User: The target is UPF0250 protein MoryE10_24710 from Methylogaea oryzae, and the binder is a nanobody. Both are numbered straight along the chain from 1.
Target sequence: MSEAAQPLLTFPCDFPIKAMGRDGEGFEATVLELVRRHAPDLRENAVAIRPSRNGRYLSVTVTVRAVSQEQLDAIYRELSSSEAVLMAL
Starting binder sequence: EVQLVESGGGLVQTGGSLRLSCTASGSISNFKFIGWYRQVPGTQYELVAGIPRYGPDIYEDSVKGRFTISRDNAKNTLYLQMNSLKPEDTGMYYCAGRSRESPYPSWGQGTQVTVSS

This is the structural model for those sequences.
């Protein structure tokens, strides 16, 4: 357990997954595809996007109804393996 | 596993300056991303500034022009120079980075910054 900043979770819960990447065409779609592999039933308002003033970076927050730590870990592995995703919180 | 340790926080008056340091137990030169995050207890983490492997440094809108991120790869140390501090900058500041070895970022334990009005 190496997550001093990570809280203990009670499932099910609404969990905001924040991904940051380059502001290119398709970053939002890439994040959604990766998340949906393990959380396919996202609500229509689950996604919030915040562009960076630095011009090239985008923050995409996808709120999932997480049912287990195993599910969240799988999502984070998908995000980590993608070259498009610089950081996932 | 790279371990991160923050230092340099403290109490400072509005308008003051602080310099935060983050020392890594190993090389940070190949991190995909390394940066500073902050949190007021009970809230989500907010990116303050970061250095991607490629492209320009990233700053949150509220700190741009006041904070400067930098690193010294020879010392495996990340810095955050914070000028013109405001009470809204108060929070726990964390160094965090993503290496190739883990799906989750490495986090430090944090250093408290308190800006008095």
């Amino acid at each position: 357990m190496s997550e001093a900043a990570q809280p203990l979770l009670t499932f099910p819960c609404d969990f905001p997954i924040k991904a940051m990447g380059r502001d290119g065409e398709g970053f939002e779609a890439t994040v959604l595809e990766l998340v949906r592999r393990h959380a396919p039933d996202l609500r229509e308002n689950a996604v919030a996007i915040r562009p960076s003033r630095n011009g090239r970076y985008l923050s995409v927050t996808v709120t999932v109804r997480a049912v287990s730590q195993e599910q969240l870990d799988a999502i984070y592995r998908e995000l980590s393996s993608s070259e498009a995703v610089l950081m996932a919180l | 596993e790279v371990q991160l340790v923050e230092s340099g926080g403290g109490l400072v008056q509005t308008g003051g300056s602080l310099r935060l340091s983050c020392t890594a137990s190993g090389s940070i030169s190949n991190f995909k991303f390394i940066g500073w995050y902050r949190q007021v207890p009970g809230t989500q983490y907010e990116l303050v500034a970061g250095i991607p492997r490629y492209g320009p440094d990233i700053y949150e809108d509220s700190v741009k022009g006041r904070f400067t991120i930098s690193r010294d790869n020879a010392k495996n140390t990340l810095y955050l120079q914070m000028n013109s501090l405001k009470p809204e900058d108060t929070g726990m500041y964390y160094c965090a980075g993503r290496s190739r070895e883990s799906p989750y970022p490495s986090w430090g334990q944090g250093t408290q910054v308190t800006v008095s009005s």
Structures and outcomes alike are computed here: a structure prediction model's view of the interface stands in for any measurement of binding. The first design combines two replacements, tyrosine 54 to lysine in CDR2 and arginine 100 to serine in CDR3. Tyr54 makes a backbone hydrogen bond to the target's Arg22, while Arg100 has no lasting contact. With both made, does the binder bind the target more or less avidly?

Reply: More avidly, it seems, by a plain margin, so both replacements are carried forward in the current lead. The contacts don't explain the gain: Lys54 only grazes the target's Arg22, and Ser100 touches nothing steadily. Nor can the credit be divided between them.

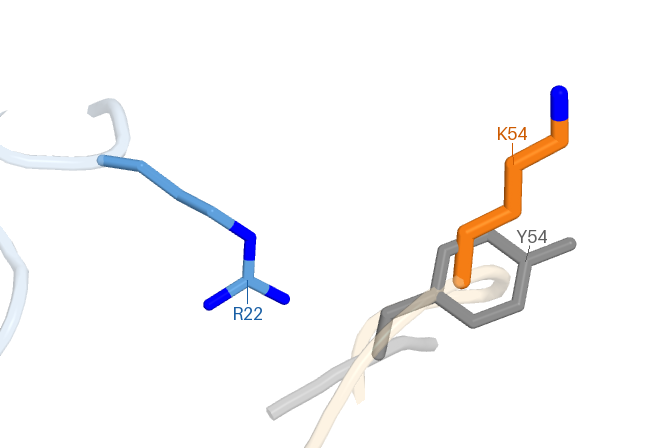
Tyrosine 54 to lysine near the target's Arg22, with the old side chain in gray, the new one in orange and the target in blue. Throughout, dashed lines are the polar contacts of just the one model drawn; the text goes by what most predictions agree on, which may be fewer bonds.

User: Now two CDR3 prolines: proline 103 to aspartate and proline 105 to tryptophan. Pro103 lies against the target's Tyr76 and Arg77, and Pro105 against its Met87 and Leu89. Please excuse the basic question, but what does this pair do to affinity for the target?

Reply: Reduces it, by a large predicted margin, so the current lead stands. The model no longer places either new side chain with confidence. One likely factor is size, since tryptophan is far bulkier than the proline it replaces, but the design doesn't show which replacement does the harm.

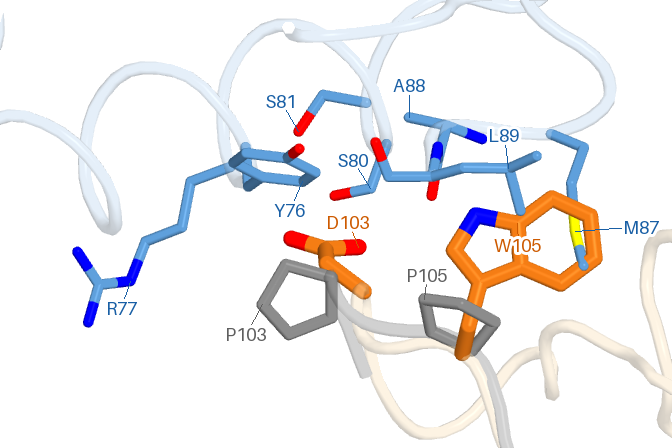
Proline 103 to aspartate and proline 105 to tryptophan, laid onto the earlier design's pose, near the target's Tyr76, Arg77, Met87 and Leu89.

User: Tell me whether arginine 53 to lysine, in CDR2, together with proline 105 to asparagine, affects how the binder binds the target. Arg53 has no steady contact; Pro105 still rests on the target's Met87 and Leu89.

Reply: It seems to: predicted binding weakens greatly, and the current lead is kept. Neither new side chain has a dependable position. Asparagine is polar and would be a poor partner for Met87 and Leu89, which may be the reason, though the two replacements aren't separated here.

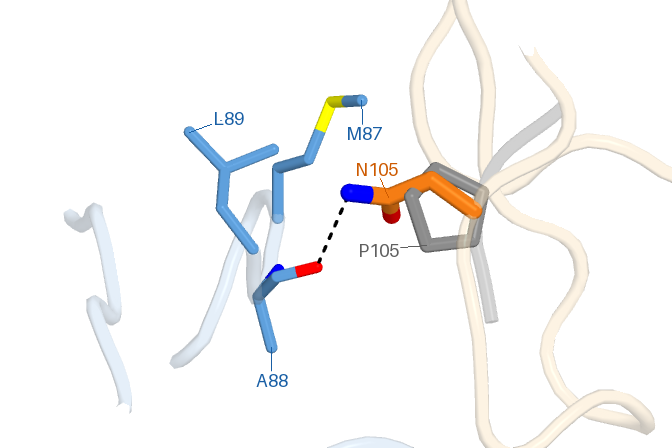
Proline 105 to asparagine, near the target's Met87, Ala88 and Leu89.

User: Then take position 53 alone, arginine to aspartate, which reverses the charge on a CDR2 side chain that has no steady partner. Does the binder bind more or less avidly?

Reply: Apparently neither; modelled binding looks about the same, and the current lead keeps Arg53. Asp53 finds no steady contact either. A side chain that isn't engaged probably has little to lose, even when its charge flips.

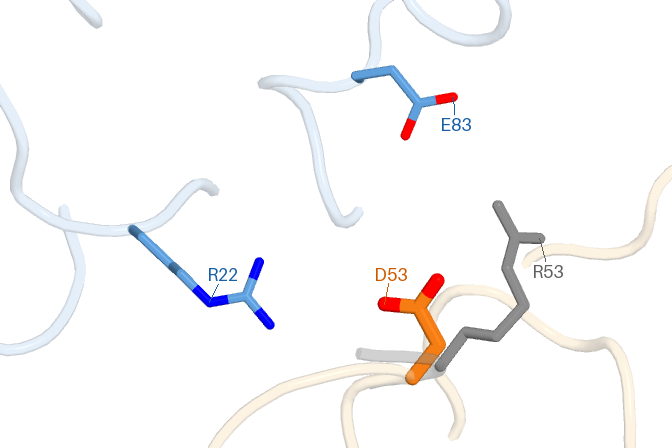
Arginine 53 to aspartate, with the target's Arg22 and Glu83 drawn.

User: What does aspartate 57 to asparagine do to affinity? Asp57 is also in CDR2 and also lacks a steady contact with the target.

Reply: Leaves it alone, as far as the model can tell, so Asp57 stays in the current lead. Asn57 makes no steady contact. The replacement removes a negative charge at a place where the target doesn't appear to be reading it.

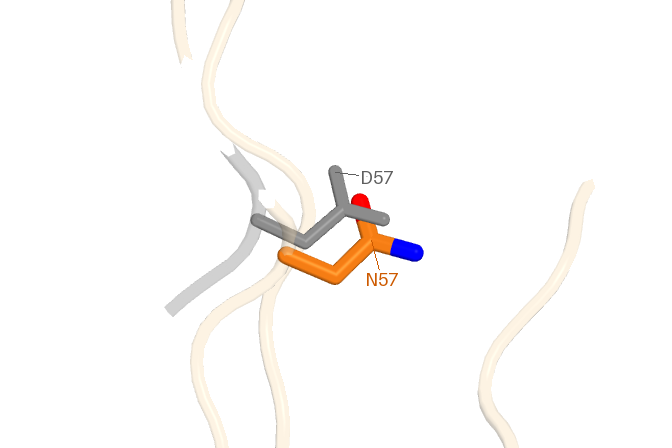
Aspartate 57 to asparagine, at a spot with no target residue close enough to draw.

User: Next is arginine 98 to glutamine in CDR3. The arginine side chain hydrogen-bonds to the backbone of the target's Ser80, Val85 and Leu86, and also lies against Ser80. Tell me whether losing it affects how the binder binds.

Reply: It seems to: predicted binding improves greatly, and Gln98 joins the current lead. Its side chain now hydrogen-bonds to the backbone of the target's Ala88 and rests on Leu86 and Met87. Elsewhere, the binder's Lys32 settles against Ser80, Ser102 gains a backbone hydrogen bond to Ser80, and Pro105 reaches Ala88. A likely reason is that glutamine can still hydrogen-bond without bringing a full charge up to nonpolar side chains.

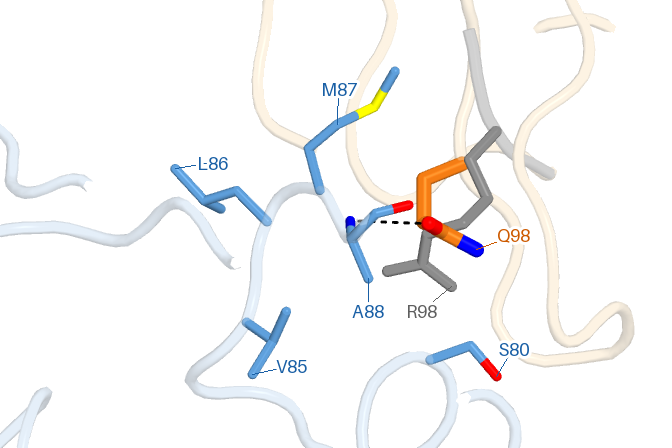
Arginine 98 to glutamine, near the target's Ser80, Val85, Leu86, Met87 and Ala88.

User: From that lead, asparagine 30 to isoleucine in CDR1 is paired with aspartate 57 to asparagine in CDR2. Neither original residue has a steady contact. Is binding more or less avid?

Reply: Apparently neither; the prediction is about level, and neither replacement is kept. Ile30 and Asn57 both remain without steady contacts. The binder's Asp61 loses its hydrogen bonds to the target's Asn54, and Pro105 loses Ala88, yet the outcome hardly moves, so those contacts may count for little.

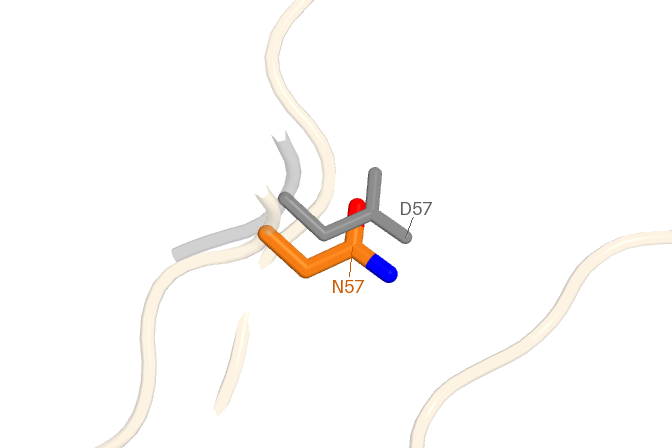
Aspartate 57 to asparagine, again with no target residue close enough to draw.

User: Two serines in CDR3 change together: serine 99 to valine and serine 102 to leucine. Ser99 only brushes the target's Ser80, while Ser102 gives Ser80 a backbone hydrogen bond. What does that do to affinity?

Reply: Leaves it about where it was, by prediction, so both serines remain in the current lead. Val99 still brushes Ser80, and Leu102 keeps the hydrogen bond. That bond comes from the backbone, which probably explains why a different side chain can be tolerated.

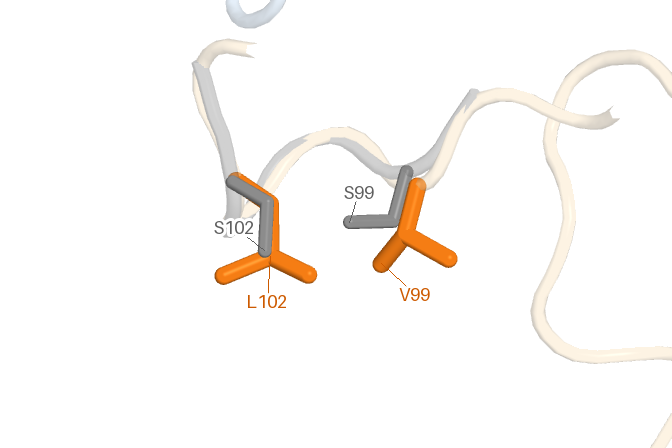
Serine 99 to valine and serine 102 to leucine, with no target residue close enough to draw.

User: Tell me whether alanine 96 to serine affects how the binder binds. Ala96 sits at the start of CDR3 and has only slight contact with the target's Met87.

Reply: It seems to: binding weakens, plainly though not drastically, in the model. Ala96 stays. Ser96 has the same slight contact with Met87, but nearby residues lose ground: Gln98 leaves Leu86, Pro105 leaves Ala88 and Trp107 leaves Met87. Serine's added polarity may suit this nonpolar neighborhood less well than alanine.

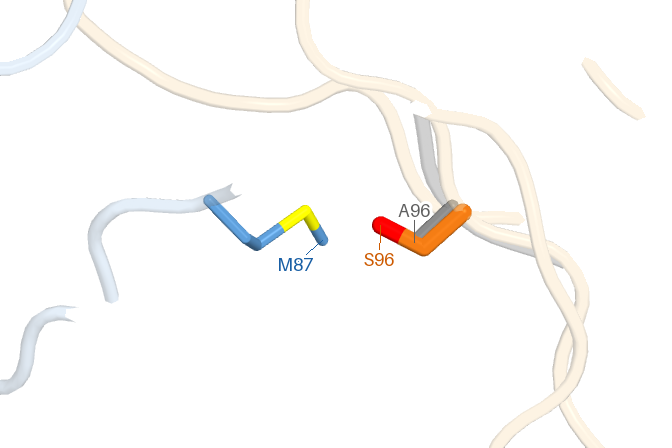
Alanine 96 to serine, near the target's Met87.

User: Back in CDR2, aspartate 57 to glutamate keeps the charge and lengthens a side chain that has no steady contact. Does the binder bind more or less avidly?

Reply: Apparently neither; expected binding is about the same, and Asp57 is retained. Glu57 doesn't find a steady partner. Trp107 loses its contact with the target's Met87, without a visible cost. The extra length probably still leaves the side chain short of anything useful.

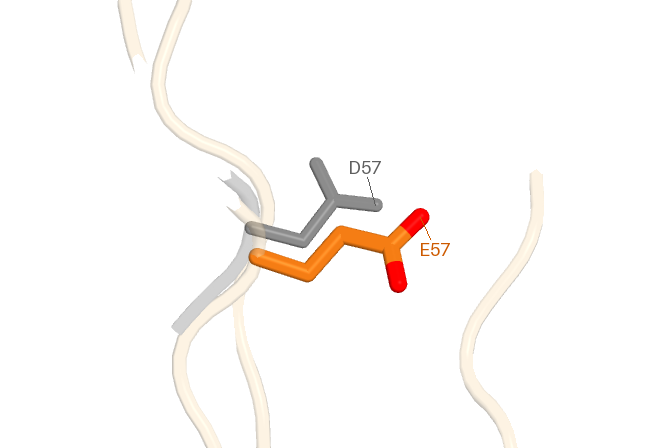
Aspartate 57 to glutamate, with no target residue close enough to draw.

User: This design joins lysine 32 to serine in CDR1 with proline 105 to lysine in CDR3. The Lys32 side chain hydrogen-bonds to the backbone of the target's Leu79, Ser80, Ser82 and Val85 and lies against Ser80; Pro105 touches Met87 and Ala88. What happens to affinity?

Reply: It falls steeply, according to the prediction, and the current lead is unchanged. Neither Ser32 nor Lys105 is placed with confidence. Serine is probably too short to replace lysine's reach, but a charged residue arrives at position 105 in the same design, so the loss can't be assigned to either one.

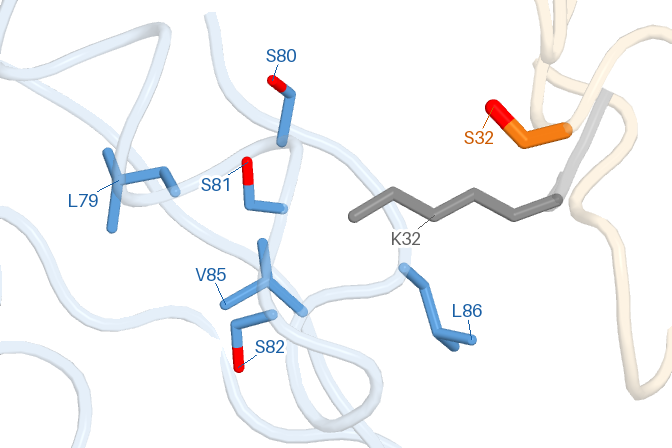
Lysine 32 to serine, near the target's Leu79, Ser80, Ser82 and Val85.

User: Tell me whether tyrosine 104 to glutamate affects how the binder binds. This CDR3 tyrosine hydrogen-bonds to the target's Gln69 and Asp73 and lies against Asp73 and Tyr76.

Reply: It seems to: computed binding weakens greatly, so Tyr104 stays. Glu104 ends up close to Asp73, another negative charge, and repulsion is the likely reason. Some contacts appear elsewhere, including a salt bridge from the binder's Arg53 to the target's Glu83, but they don't rescue the design.

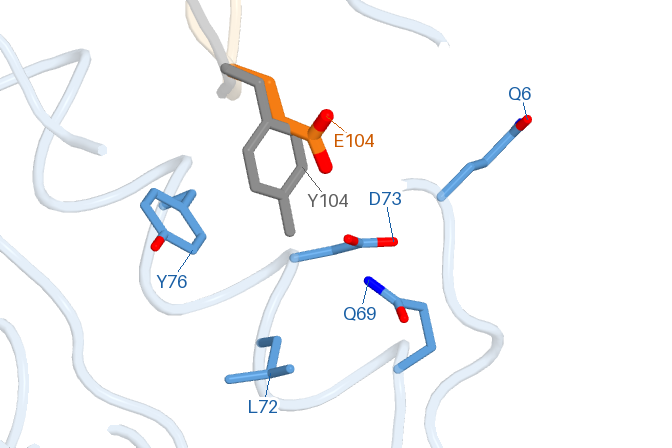
Tyrosine 104 to glutamate, near the target's Gln69, Asp73 and Tyr76.

User: Serine 29 to threonine in CDR1 is combined with serine 102 to glutamate in CDR3. Ser29 has no steady contact, and Ser102 has its backbone hydrogen bond to the target's Ser80. Is binding more or less avid with both?

Reply: More avid, it seems, by a plain margin, and both replacements enter the current lead. The contacts don't say why: Thr29 still touches nothing steadily, and Glu102 keeps the same backbone hydrogen bond. The gain belongs to the pair, since neither was tried alone.

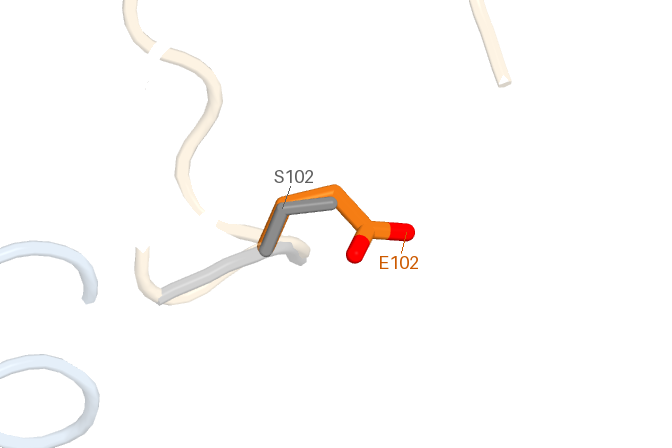
Serine 102 to glutamate, with no target residue close enough to draw.

User: What does proline 56 to tyrosine, in CDR2, do to affinity? Pro56 makes a backbone hydrogen bond to the target's Arg22 and also rests against it.

Reply: Leaves it alone, by prediction, and proline is kept. Tyr56 retains the backbone hydrogen bond but not the side-chain contact, and Ile58 also moves off Arg22. The surviving bond doesn't depend on side-chain identity, which may be why the swap is tolerated.

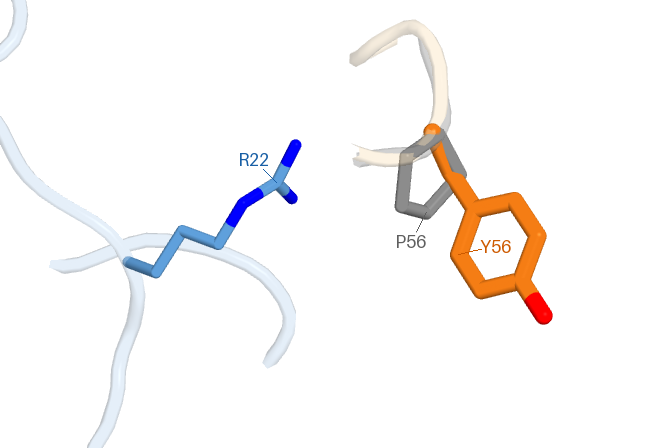
Proline 56 to tyrosine, near the target's Arg22.

User: Lysine 32 to arginine in CDR1 now comes with glycine 97 to leucine in CDR3. Lys32 holds the backbone of the target's Leu79, Ser80, Ser82 and Val85 as before, and Gly97 has no steady contact. Does this affect how the binder binds?

Reply: It seems to: binding is predicted to weaken greatly, and neither replacement is adopted. Arg32 keeps most of the lysine's hydrogen bonds, losing only Leu79, and Leu97 gains no steady contact. Leu47, Pro56 and Gln98 each lose a contact. Leucine's bulk where glycine had no side chain may disturb the loop, but the pair leaves that unproven.

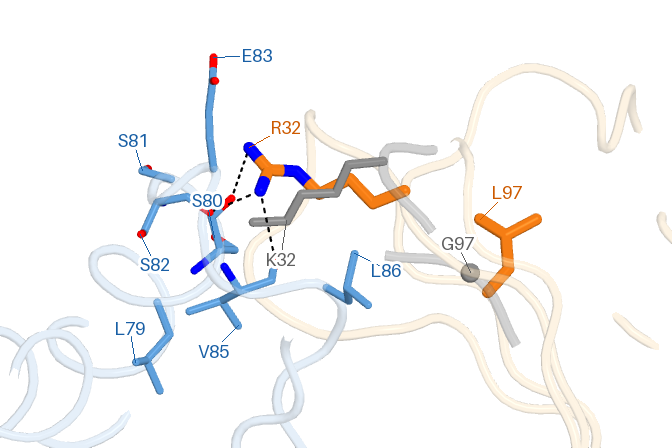
Lysine 32 to arginine and glycine 97 to leucine, near the target's Leu79, Ser80, Ser82 and Val85.

User: Tyrosine 59 to leucine is next, at the end of CDR2, where Tyr59 just grazes the target's Tyr57. Is the binder more or less avid for it?

Reply: Apparently neither; modelled binding stays about the same, and Tyr59 remains. Leu59 has no steady contact, and Ile58 comes away from Arg22. Losing the aromatic ring seems to cost little, presumably because it was hardly engaged.

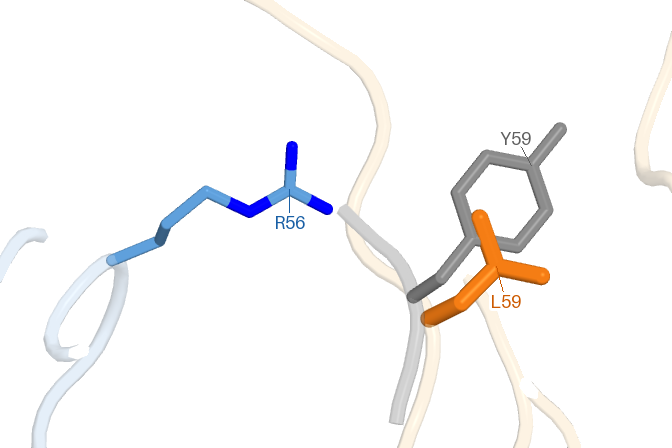
Tyrosine 59 to leucine, with the target's Arg56 drawn.

User: Now proline 105 to methionine, alone. In the current lead this CDR3 proline lies against the target's Met87 and Ala88. What does the replacement do to affinity?

Reply: Raises it, plainly, in the prediction, so Met105 is carried forward. It rests on Met87 and Leu89, and the binder's Tyr37 also gains Leu89. Some contacts disappear: Leu47 leaves Tyr57, and Pro56 loses its hold on Arg22. Methionine's longer, flexible, nonpolar side chain probably suits these nonpolar neighbors.

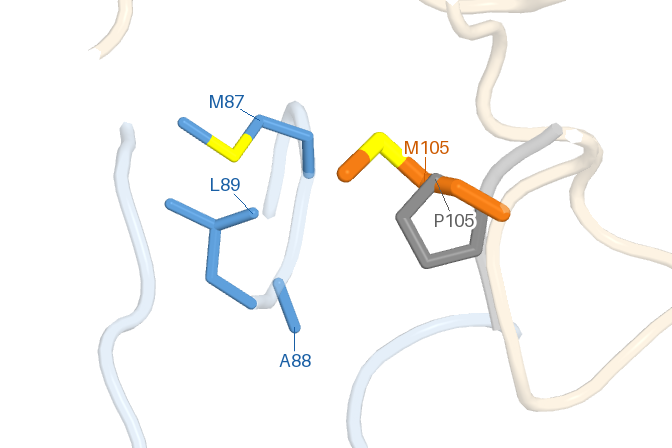
Proline 105 to methionine, near the target's Met87, Ala88 and Leu89.

User: Tell me whether tyrosine 104 to aspartate affects how the binder binds. Tyr104 still hydrogen-bonds to the target's Gln69 and Asp73, including Asp73's backbone, and rests on Asp73 and Tyr76.

Reply: It seems to: predicted binding weakens greatly, and the tyrosine stays. Asp104 has no reliable position. Like glutamate, aspartate brings negative charge toward Asp73 and gives up the aromatic ring, so the same explanation plausibly covers both acids.

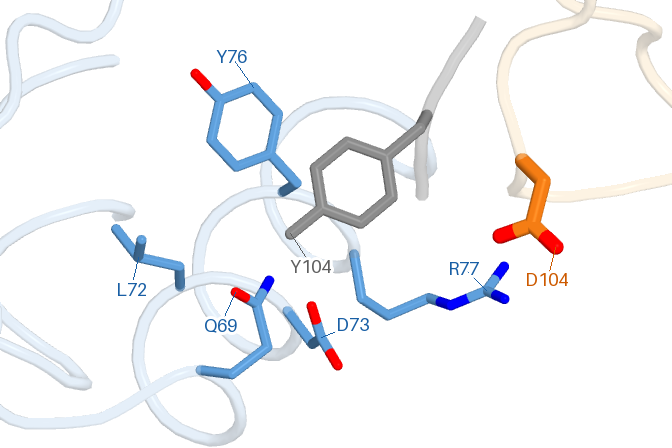
Tyrosine 104 to aspartate, laid onto the earlier design's pose, near the target's Gln69, Asp73 and Tyr76.

User: Proline 103 to glutamine is paired with methionine 105 to leucine, both in CDR3. Pro103 lies against the target's Tyr76 and Arg77, and Met105 against Met87 and Leu89. Is binding more or less avid?

Reply: Much less avid, it seems, so the current lead keeps Pro103 and Met105. Gln103 still touches Tyr76 and Arg77, while Leu105 keeps Leu89 but loses Met87. Leucine's shorter reach may contribute, but so modest a change in contacts doesn't account for so large a drop, and the pair isn't separated.

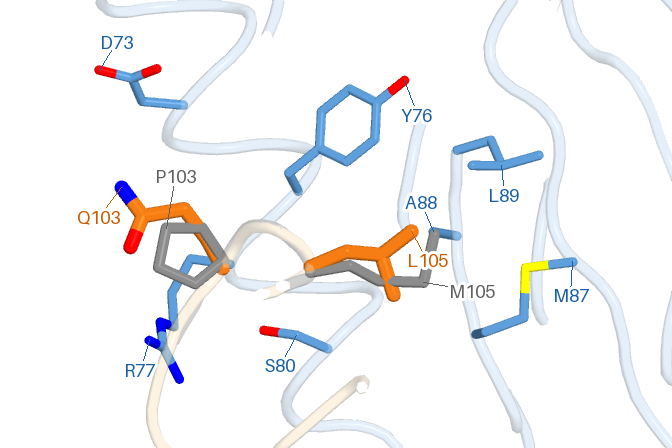
Proline 103 to glutamine and methionine 105 to leucine, near the target's Tyr76, Arg77, Met87 and Leu89.

User: Which design finishes as the best, then?

Reply: The one carrying threonine 29, lysine 54, glutamine 98, serine 100, glutamate 102 and methionine 105. It is predicted to bind far better than the starting nanobody.
Final binder sequence: EVQLVESGGGLVQTGGSLRLSCTASGSITNFKFIGWYRQVPGTQYELVAGIPRKGPDIYEDSVKGRFTISRDNAKNTLYLQMNSLKPEDTGMYYCAGQSSEEPYMSWGQGTQVTVSS

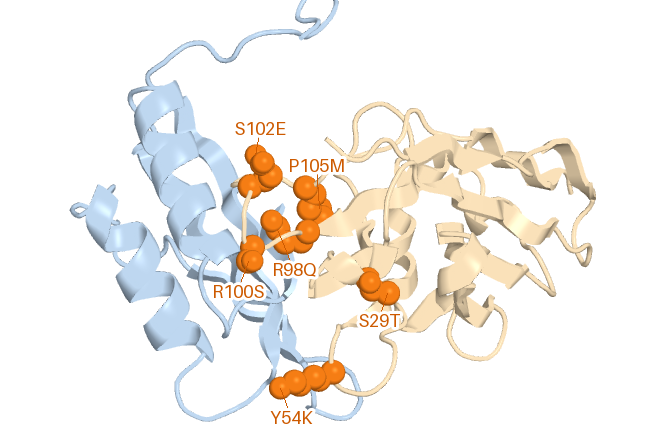
The whole final complex, with the target in pale blue, the binder in pale orange and the side chains that differ from the start as orange spheres.

User: What does this target want from a binder?

Reply: The predictions favor a nonpolar surface against the target strand around Leu86 to Leu89. The binder's Phe33, Tyr37, Leu47 and Trp107 help supply it, though none of them was varied. At 105, methionine beats proline in a direct comparison. Tryptophan, asparagine, lysine and leucine all appear in much weaker designs, but always with a second replacement, so the case against each is suggestive. Alanine is favored over serine at 96.

At 98, the predictions strongly favor a neutral side chain that can hydrogen-bond: glutamine reaches the backbone of Ala88 and outdoes arginine. At 32, lysine's long, positively charged side chain serves the exposed backbone from Ser80 to Val85. Keeping it is prudent, although serine and arginine were tried only in company.

At 104, keep tyrosine, which pairs with Gln69, Asp73 and Tyr76, and avoid acids, since both glutamate and aspartate are predicted to cost a great deal beside Asp73. Proline 103 is best left in place, with the caveat that its replacements always came with a change at 105.

Positions 53, 57 and 59 tolerated the single replacements tried there, as did 56, so they look like poor places to seek large gains. Lysine 54 with serine 100, and threonine 29 with glutamate 102, are favored as pairs, for reasons the contacts don't reveal.